Mutating a nanobody against thioredoxin

Target, thioredoxin: MVKQIENKENFDSELKEAGEKLVVVNSSATWCKPCKMIKPFFHSFCEEYSGMIFIEVDVDDCQDVATTQDEMKYMPTFQFYKNGQKMSEVSGTNKEKLKSMNSSNCGSC

Starting nanobody, numbered sequentially along the chain: DVQLVESGGGLVQPGGSLRLSCAASGDSISDLIMGWYRQAPGKQRELVATIRGRRFKEYADSVKGRFTISRDNAKNTVYLQMNSLRPEDTAVYYCNALDQPYPYSLIDYWGQGTLVTVSS

In silico complex, binder last:
């Protein structure tokens, strides 16, 4: 199941508890129409990549993760974490690119 | 396309109150970033207040504590309650909507504006 993050404390806790599993973070907002379009595709990953953790963050609900206006146009943004460290990032709605990054960043999937 | 129509401007004495309305059509305001801007003669347009997401609101320092942005999704309308008005608040007030229909694209929509004059 995709985990919903309510604040930075929950975000940090999820990254810590994931251990060596790859964590994929989808940053979105209710006003981001591309975010809505890719959401079902992102949610399908839970069944395909059972060894990974998938997180959604609403940037307006998590002020400590809030973006500037310039960063708003880069949504959705997907960030890849392993062992609490950010490994890579991709934005937009390129499904093939996003799926390839799951595979390349996971290493053991 | 989003269309925005402001109303509620007028002449008011210092210390008075006004409530501005912005009726939107073409899209739901719950799917947009809504805001109020103002432009005084000879000055650049400045952000006054913005509302987005479920409950996120932000205000310019000059109006914080005096102005309140709110919305009614059923009426597709955004409001600006302006209290303790000062002569410095005199400006044309514009409703703004930001839409992100595609990645890497933010599109502004503007109303025609409503004049607020604060004078003795």
């Amino acid at each position: 199941m995709v985990k919903q993050i309510e604040n930075k404390e929950n975000f940090d806790s999820e990254l810590k508890e994931a251990g060596e599993k790859l964590v994929v973070v989808n940053s979105s907002a209710t006003w981001c129409k591309p975010c809505k379009m890719i959401k079902p595709f992102f949610h399908s990953f839970c069944e395909e990549y059972s060894g990974m953790i998938f997180i959604e963050v609403d940037v307006d609900d998590c002020q400590d993760v809030a973006t500037t206006q310039d960063e708003m146009k880069y949504m959705p943004t997907f960030q890849f974490y392993k062992n609490g460290q950010k490994m890579s990032e991709v934005s937009g709605t390129n499904k093939e690119k996003l799926k390839s990054m799951n595979s390349s960043n996971c290493g053991s999937c | 396309d989003v269309q925005l129509v402001e109303s509620g401007g007028g002449l008011v004495q210092p210390g008075g109150s006004l409530r501005l309305s912005c009726a939107a059509s073409g899209d739901s305001i719950s799917d947009l970033i809504m805001g109020w801007y103002r432009q005084a003669p000879g000055k650049q347009r400045e952000l006054v207040a913005t509302i987005r997401g479920r409950r996120f609101k932000e205000y310019a320092d000059s109006v914080k504590g005096r102005f309140t942005i709110s919305r009614d999704n059923a009426k597709n309308t955004v409001y600006l309650q302006m209290n303790s008005l000062r002569p410095e608040d005199t400006a044309v007030y514009y409703c703004n909507a930001l839409d992100q229909p595609y990645p890497y694209s933010l599109i502004d929509y503007w109303g025609q504006g409503t004049l607020v004059t604060v004078s003795s």

Every structure and every effect on binding described here was predicted by computer, and none was measured.

The first mutant was R52Q+S105D, and its computed binding fell far below that of the starting design. Arg52, in the nanobody's CDR2, had rested against the target's Trp31, Asp60 and Met72 and formed a salt bridge with Asp60. Ser105, in CDR3, had only grazed target Lys73. The model could not place the mutant with any confidence, so there were no new contacts to inspect. Glutamine is shorter than arginine and uncharged, making the missing salt bridge a plausible cause, although the added aspartate may have contributed. The starting design remained the running best.

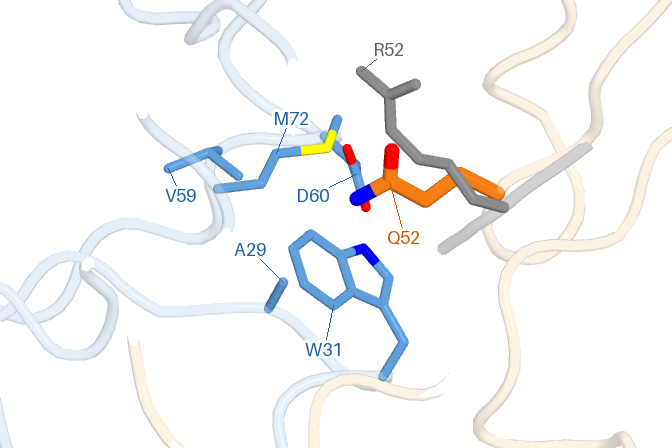
R52Q laid onto the earlier design's pose near target Trp31, Asp60 and Met72, with the old side chain gray, the new one orange and the target's residues blue. Each close-up shows one of several predicted models, with close polar atoms joined by dashes; the description keeps to bonds found in a majority of the models.

Y102R+Y104S was much less likely to bind, by the model. Both mutations lay in CDR3, where Tyr102 had barely reached target Pro34. Tyr104 had done far more, pairing its backbone with that of target Lys73, packing against Tyr74 and Ser91, and hydrogen bonding to both the backbone and side chain of Ser91. No reliable pose emerged. Serine can still make backbone hydrogen bonds but has neither the reach nor the flat surface of tyrosine, so position 104 was the likelier source of the loss.

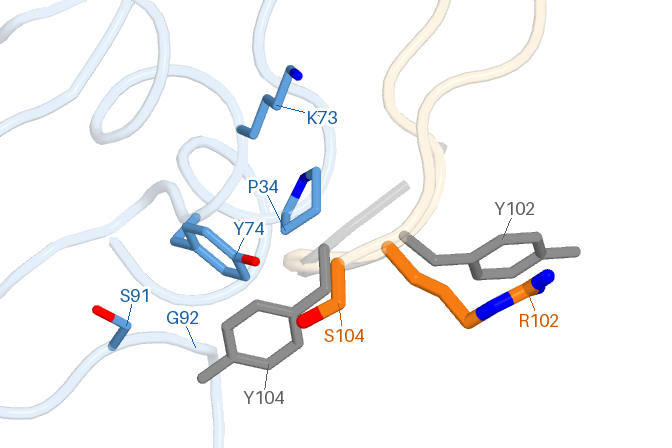
Y102R and Y104S, with target Pro34, Lys73, Tyr74 and Ser91.

With G53Q+D99Y, computed binding dropped sharply. Gly53 in CDR2 had sat at the fringe of the target's Thr30, Trp31 and Asp60, and Asp99 in CDR3 had formed a salt bridge with target Lys33. The mutant had no dependable placement. Glutamine may have crowded a spot where glycine needed almost no room, while tyrosine traded a charge pair for a ring, and the two effects could not be separated.

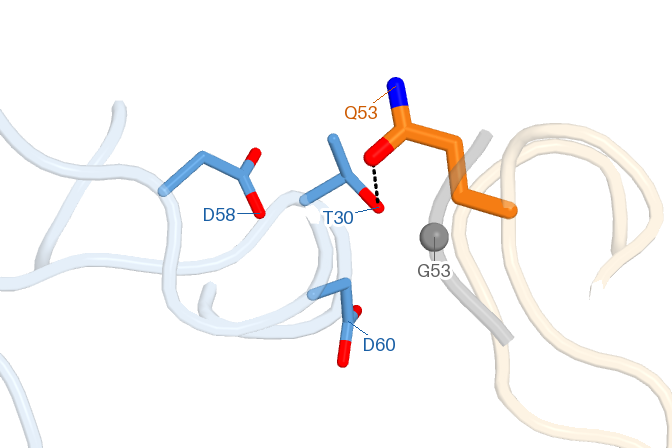
G53Q, with target Thr30, Asp58 and Asp60.

The model rated L32W+P103M far less likely to bind than the running best. Leu32 in CDR1 had lightly touched target Trp31 and Lys33, whereas Pro103 in CDR3 had packed against target Pro34, Gly92 and Thr93. The position of the mutant on the target was uncertain. Proline restricts the backbone, so flexible methionine may have loosened the loop, though the bulk of tryptophan at position 32 was also a possible problem.

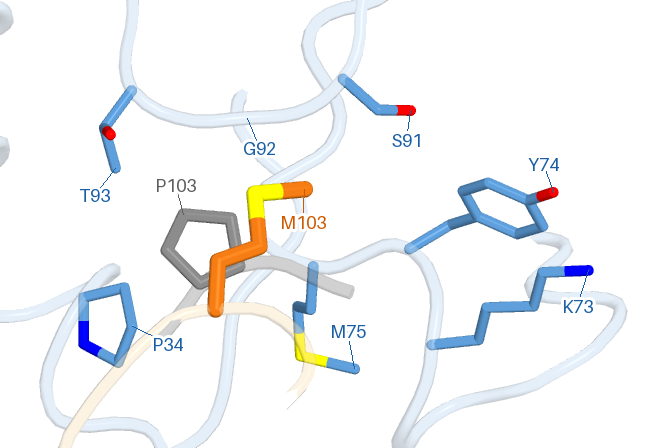
P103M, with target Pro34, Gly92 and Thr93 among the surrounding residues.

R52Y+L98Q also brought a steep fall in computed binding. The nanobody's Leu98, at the base of CDR3, had made no lasting contact with the target, so any effect there was presumably indirect. Tyrosine at position 52 could in principle stack on target Trp31, but it could not supply arginine's positive charge to Asp60. The model found no convincing complex, as with the earlier replacement of Arg52.

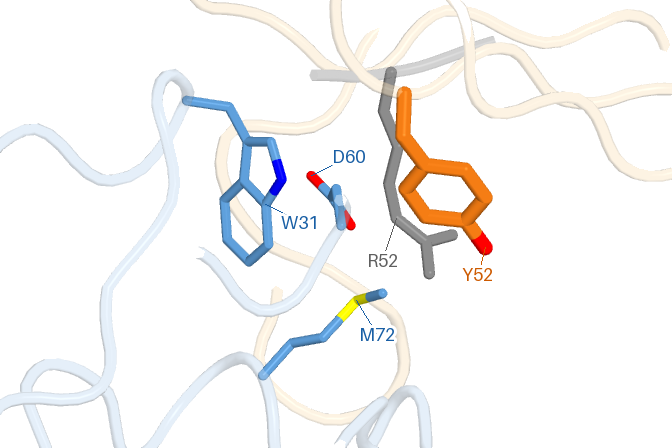
R52Y laid onto the earlier design's pose, with target Trp31, Asp60 and Met72.

For G53K+R54F, two neighboring mutations in CDR2, computed binding went down a long way. Gly53 had made only glancing contacts, and Arg54 had just brushed target Asp61. The mutant could not be confidently positioned. In effect the positive charge had moved one residue along the loop, still close to the target's acidic Asp60 and Asp61, so keeping the loop's net charge was apparently not enough.

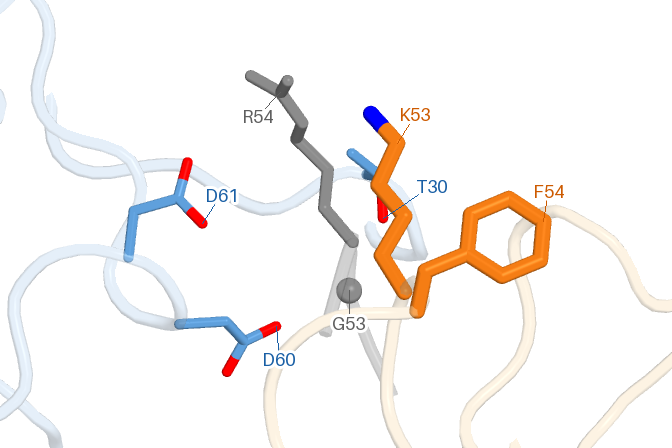
G53K and R54F laid onto the earlier design's pose, with target Thr30, Asp60 and Asp61.

G53L+R54L left the nanobody far less likely to bind, according to the model, and again gave no trustworthy pose. Two hydrophobic side chains would have faced a polar, acidic stretch of the target with no means of hydrogen bonding to it. Glycine also permits backbone angles that other residues adopt poorly, so replacing the nanobody's Gly53 may have changed the turn beside Arg52. The faint original contacts did not by themselves explain so large a loss.

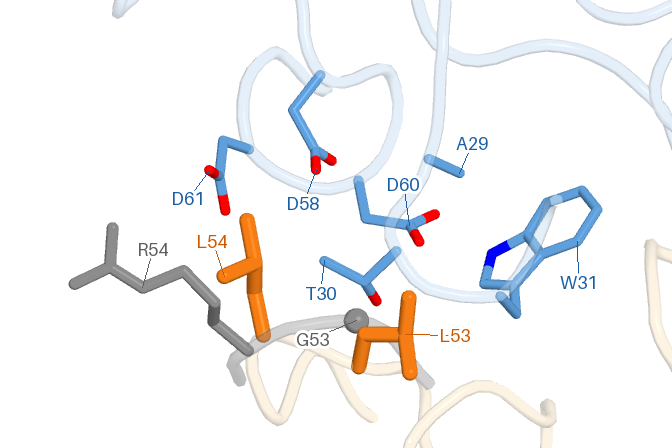
G53L and R54L laid onto the earlier design's pose, with target Thr30, Trp31, Asp60 and Asp61.

Computed binding was much lower for D27N+R54G. Asp27 in CDR1 had formed a salt bridge with target Lys33, and asparagine kept its shape while removing its charge. Glycine at position 54 took away the positive side chain near target Asp61 and made CDR2 more flexible. With no well-defined complex to examine, it was unclear which change mattered, though this mutant shared the loss of Arg54 with the previous two.

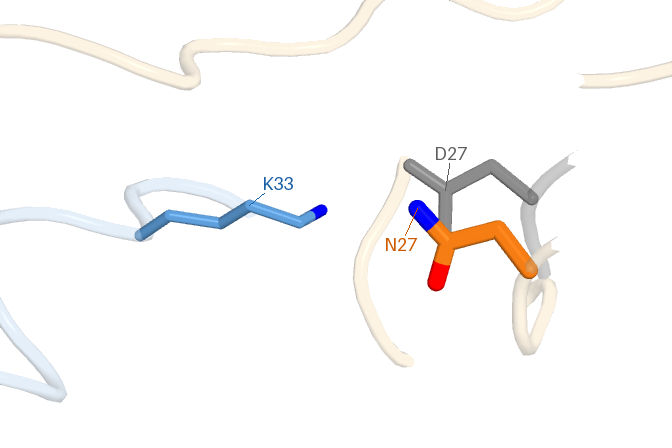
D27N, with target Lys33.

G53N+L106F was less likely to bind than the running best, by the model, though the decline was milder and a pose was retained. The nanobody's new Asn53 hydrogen bonded to target Asp61. In CDR3, Leu106 had packed only against target Lys73, and Phe106 reached Trp31 and Met72 as well. Elsewhere, the nanobody's Arg52 and Gln100 both lost their packing on Trp31, and Gln100 lost its backbone hydrogen bond with target Lys33. The local gains seemed to have come at the expense of the central contacts, and neither mutation was kept.

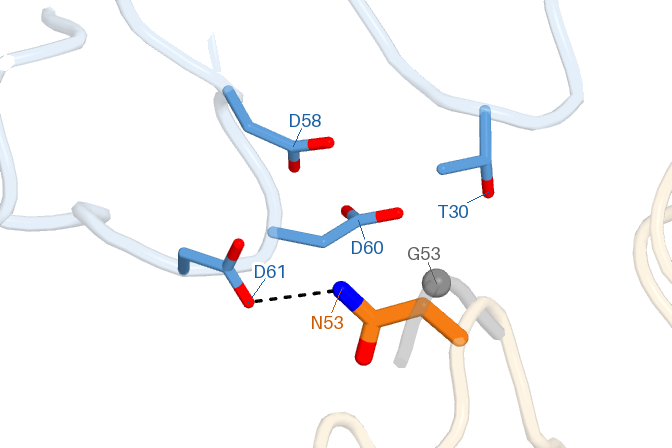
G53N, with target Thr30, Asp58, Asp60 and Asp61.

Q100L+L106Y sent computed binding far down. Gln100 had been a hub of CDR3, packing against target Trp31 and Pro34, pairing its backbone with that of Lys33, and hydrogen bonding to the backbones of Lys73 and Met75. The model did not settle on a pose for the mutant. Leucine is similar in size but has no amide to satisfy exposed backbone groups, which probably hurt. Tyrosine in place of the nanobody's Leu106, beside target Lys73, could have added to the damage.

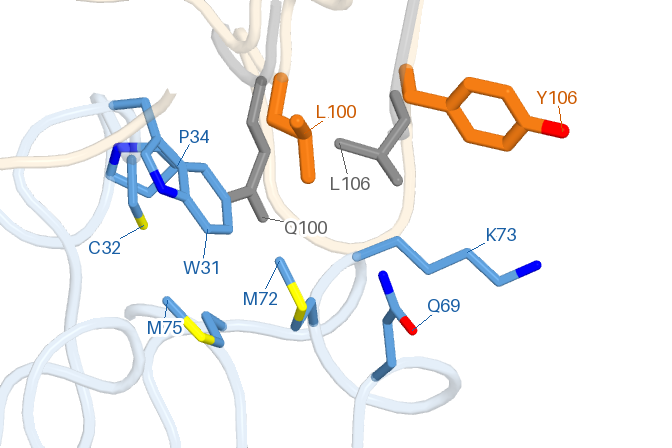
Q100L and L106Y, with target Trp31, Pro34, Lys73 and Met75 among the residues drawn.

By the model, S30A+Y104E was much less likely to bind. Ser30 in CDR1 had only skimmed target Thr30, and alanine merely removed its hydroxyl. Glutamate at position 104 was the more drastic change, putting a flexible, charged side chain where a ring had lain against target Tyr74 and Ser91. No credible placement was found. As with serine at this position, the missing aromatic surface was a reasonable explanation.

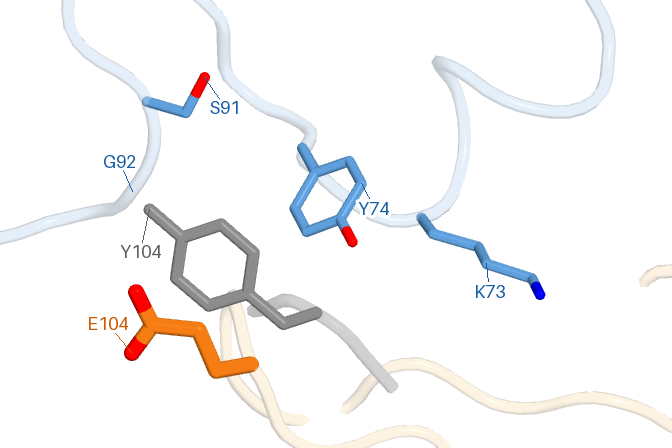
Y104E, with target Lys73, Tyr74, Ser91 and Gly92.

Computed binding went down with Y102N+P103Y, though the complex stayed defined. The nanobody's Asn102 grazed target Pro34 just as tyrosine had. Its Tyr103 packed against target Tyr74, Met75, Ser91 and Gly92, giving up proline's contacts with Pro34 and Thr93, and Arg54 gained a salt bridge with target Asp61. However, the nanobody's Gln100 and Tyr104 both lost their hydrogen bonds to the backbone of target Lys73, and Tyr104 lost the one to the backbone of Ser91. The larger ring appeared to have shifted CDR3 out of its earlier fit. The starting design was still the running best.

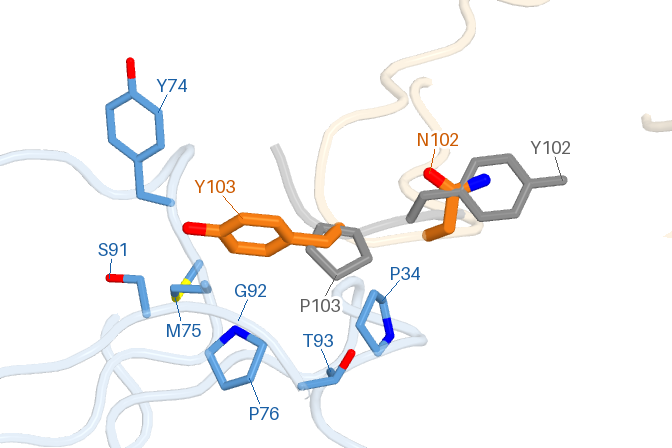
Y102N and P103Y, with target Pro34, Tyr74, Met75, Ser91 and Gly92 among their neighbors.

With F56Y+L106F, computed binding went up. Tyr56 in CDR2 packed against target Asp60 and Gln63 as phenylalanine had, now with a hydroxyl suited to those polar surroundings. Phe106 kept leucine's contact with target Lys73 and added Trp31, and the nanobody's Arg54 formed a salt bridge with target Asp61. In exchange, its Gln100 lost the packing on Trp31 and the hydrogen bond to the Lys73 backbone, and its Tyr104 lost the hydrogen bond to the Ser91 side chain.

Neither mutation was tested alone, so the gain belonged to the pair. L106F had also been present in the G53N+L106F mutant, which suggested that Asn53 had been the liability there, or that Phe106 depended on its partner. F56Y+L106F became the running best, and both mutations were carried forward.

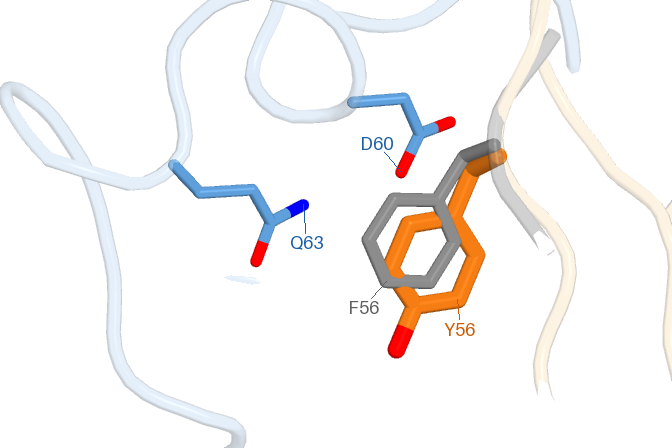
F56Y, with target Asp60 and Gln63.

Added to that design, I33Q+D99F lowered computed binding greatly. Gln33 in CDR1 still packed against target Trp31, as isoleucine had, and Phe99 lay on the same ring instead of forming aspartate's salt bridge with target Lys33. The nanobody's Gln100 gained packing and a backbone hydrogen bond with Trp31, and its Arg54 gained a backbone hydrogen bond with target Asp61. Against this, the nanobody's Asp27 lost its salt bridge with Lys33, Arg52 came off Trp31, and Gln100 came off target Pro34. These mixed changes did not clearly account for the size of the drop, although polar glutamine may have been a poorer neighbor for Trp31 than isoleucine.

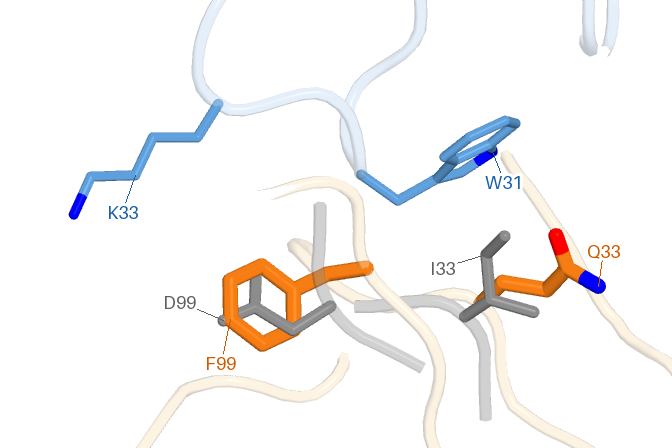
I33Q and D99F, with target Trp31 and Lys33.

L32R+R52M was far less likely to bind than the running best, the model indicated, and it had no reliable pose. Arginine at position 32 of the nanobody would have brought a positive charge close to target Lys33. Methionine at position 52 could mimic the long nonpolar stem of arginine but not its salt bridge to target Asp60. Glutamine, tyrosine and methionine at position 52 had all accompanied large losses, pointing to a need for arginine, although each came with a second mutation.

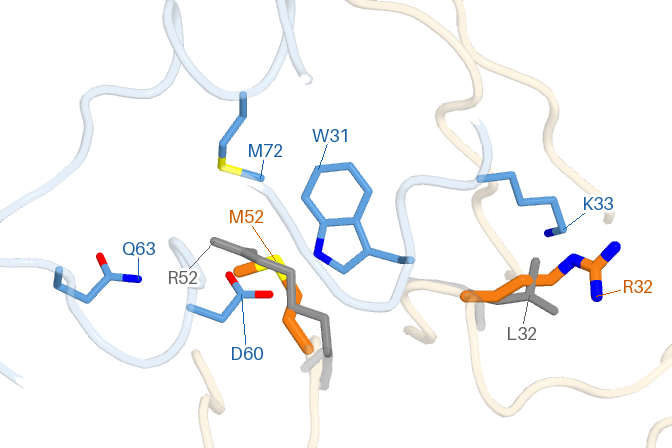
L32R and R52M laid onto the earlier design's pose, with target Trp31, Lys33, Asp60 and Met72.

I29V+D99W raised computed binding above that of the running best. Position 29 in CDR1 made no steady contact with the target as either isoleucine or valine. Trp99 gave up the salt bridge with target Lys33 and instead packed against both that lysine and Trp31, as a broad indole ring can do with a lysine's carbon chain and another aromatic. The nanobody's Gln100 gained a backbone hydrogen bond with target Trp31 and packing on Trp31 and Cys32, while leaving Pro34. Its Asp27 lost the salt bridge with Lys33, and its Tyr56 came away from target Asp60.

Both salt bridges to Lys33 were therefore dispensable in this setting. Trp99 was the likelier source of the gain, though an indirect effect of Val29 could not be excluded. The mutants with tyrosine or phenylalanine at position 99 had carried other mutations, so they did not establish that only tryptophan would serve. I29V+D99W was carried forward in the new running best.

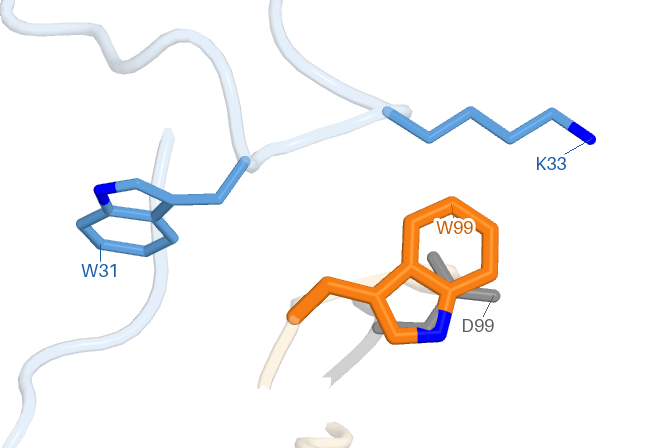
D99W, with target Trp31 and Lys33.

On this background, computed binding fell heavily for D31Y+Y104E. Asp31 in CDR1 had formed a salt bridge with target Lys36, which tyrosine could not maintain. The nanobody's Tyr104 had still been packing against target Tyr74 and hydrogen bonding to the backbone of Ser91. The model offered no firm placement. The outcome agreed with both earlier replacements of Tyr104 and so said little about Asp31 alone. The running best was unchanged.

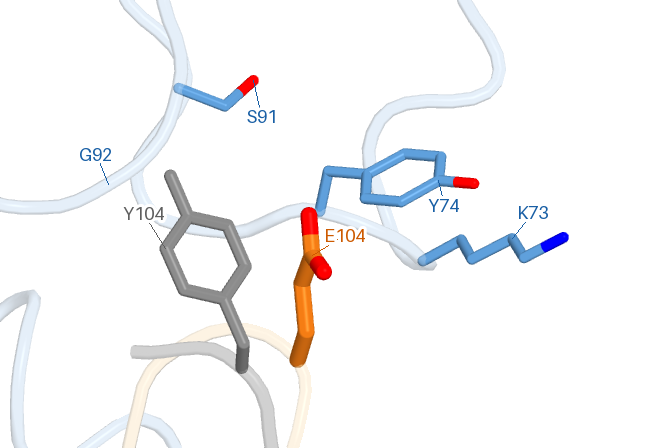
Y104E, shown with target Lys73, Tyr74, Ser91 and Gly92.

The best design overall carried I29V+F56Y+D99W+L106F. By the model it was far more likely to bind than the starting nanobody, with moderate confidence in the predicted interface.

Final nanobody: DVQLVESGGGLVQPGGSLRLSCAASGDSVSDLIMGWYRQAPGKQRELVATIRGRRYKEYADSVKGRFTISRDNAKNTVYLQMNSLRPEDTAVYYCNALWQPYPYSFIDYWGQGTLVTVSS

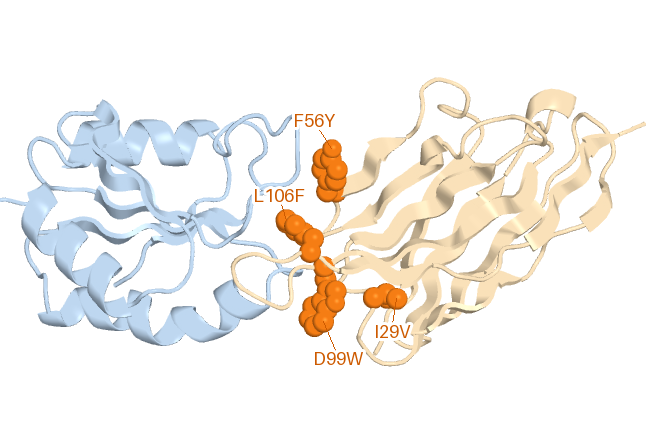
The whole final complex, with the target pale blue, the nanobody pale orange and the side chains that differ from the start as orange spheres.

Taken together, the predictions favored a binder that surrounded the target's Trp31 with nonpolar and aromatic surface, supplied here by Ile33, Trp99, Phe106 and the stem of Arg52. The nanobody's Trp99 also covered target Lys33, and its Phe106 extended to Met72, Lys73 and Tyr74. At position 100 they favored glutamine, whose backbone paired with target Trp31 and Lys33 while its side chain hydrogen bonded to the backbone of Met75. Further along CDR3, they favored proline at 103 against target Pro34, and tyrosine at 104 against target Tyr74 and the Ser91 backbone.

Around this center the predictions favored complementary charges, with the nanobody's Arg52 and Arg54 facing target Asp60 and Asp61, and its Asp31 facing target Lys36. Tyrosine at 56 sat well beside target Gln63. They disfavored mutants that put a side chain at position 53, removed either CDR2 arginine, enlarged Leu32, replaced Ile33, Gln100 or Pro103, or took the ring from position 104. Because every mutant carried two mutations, these preferences were inferences, best supported at positions 52, 53, 54 and 104, where several different replacements all accompanied lower computed binding.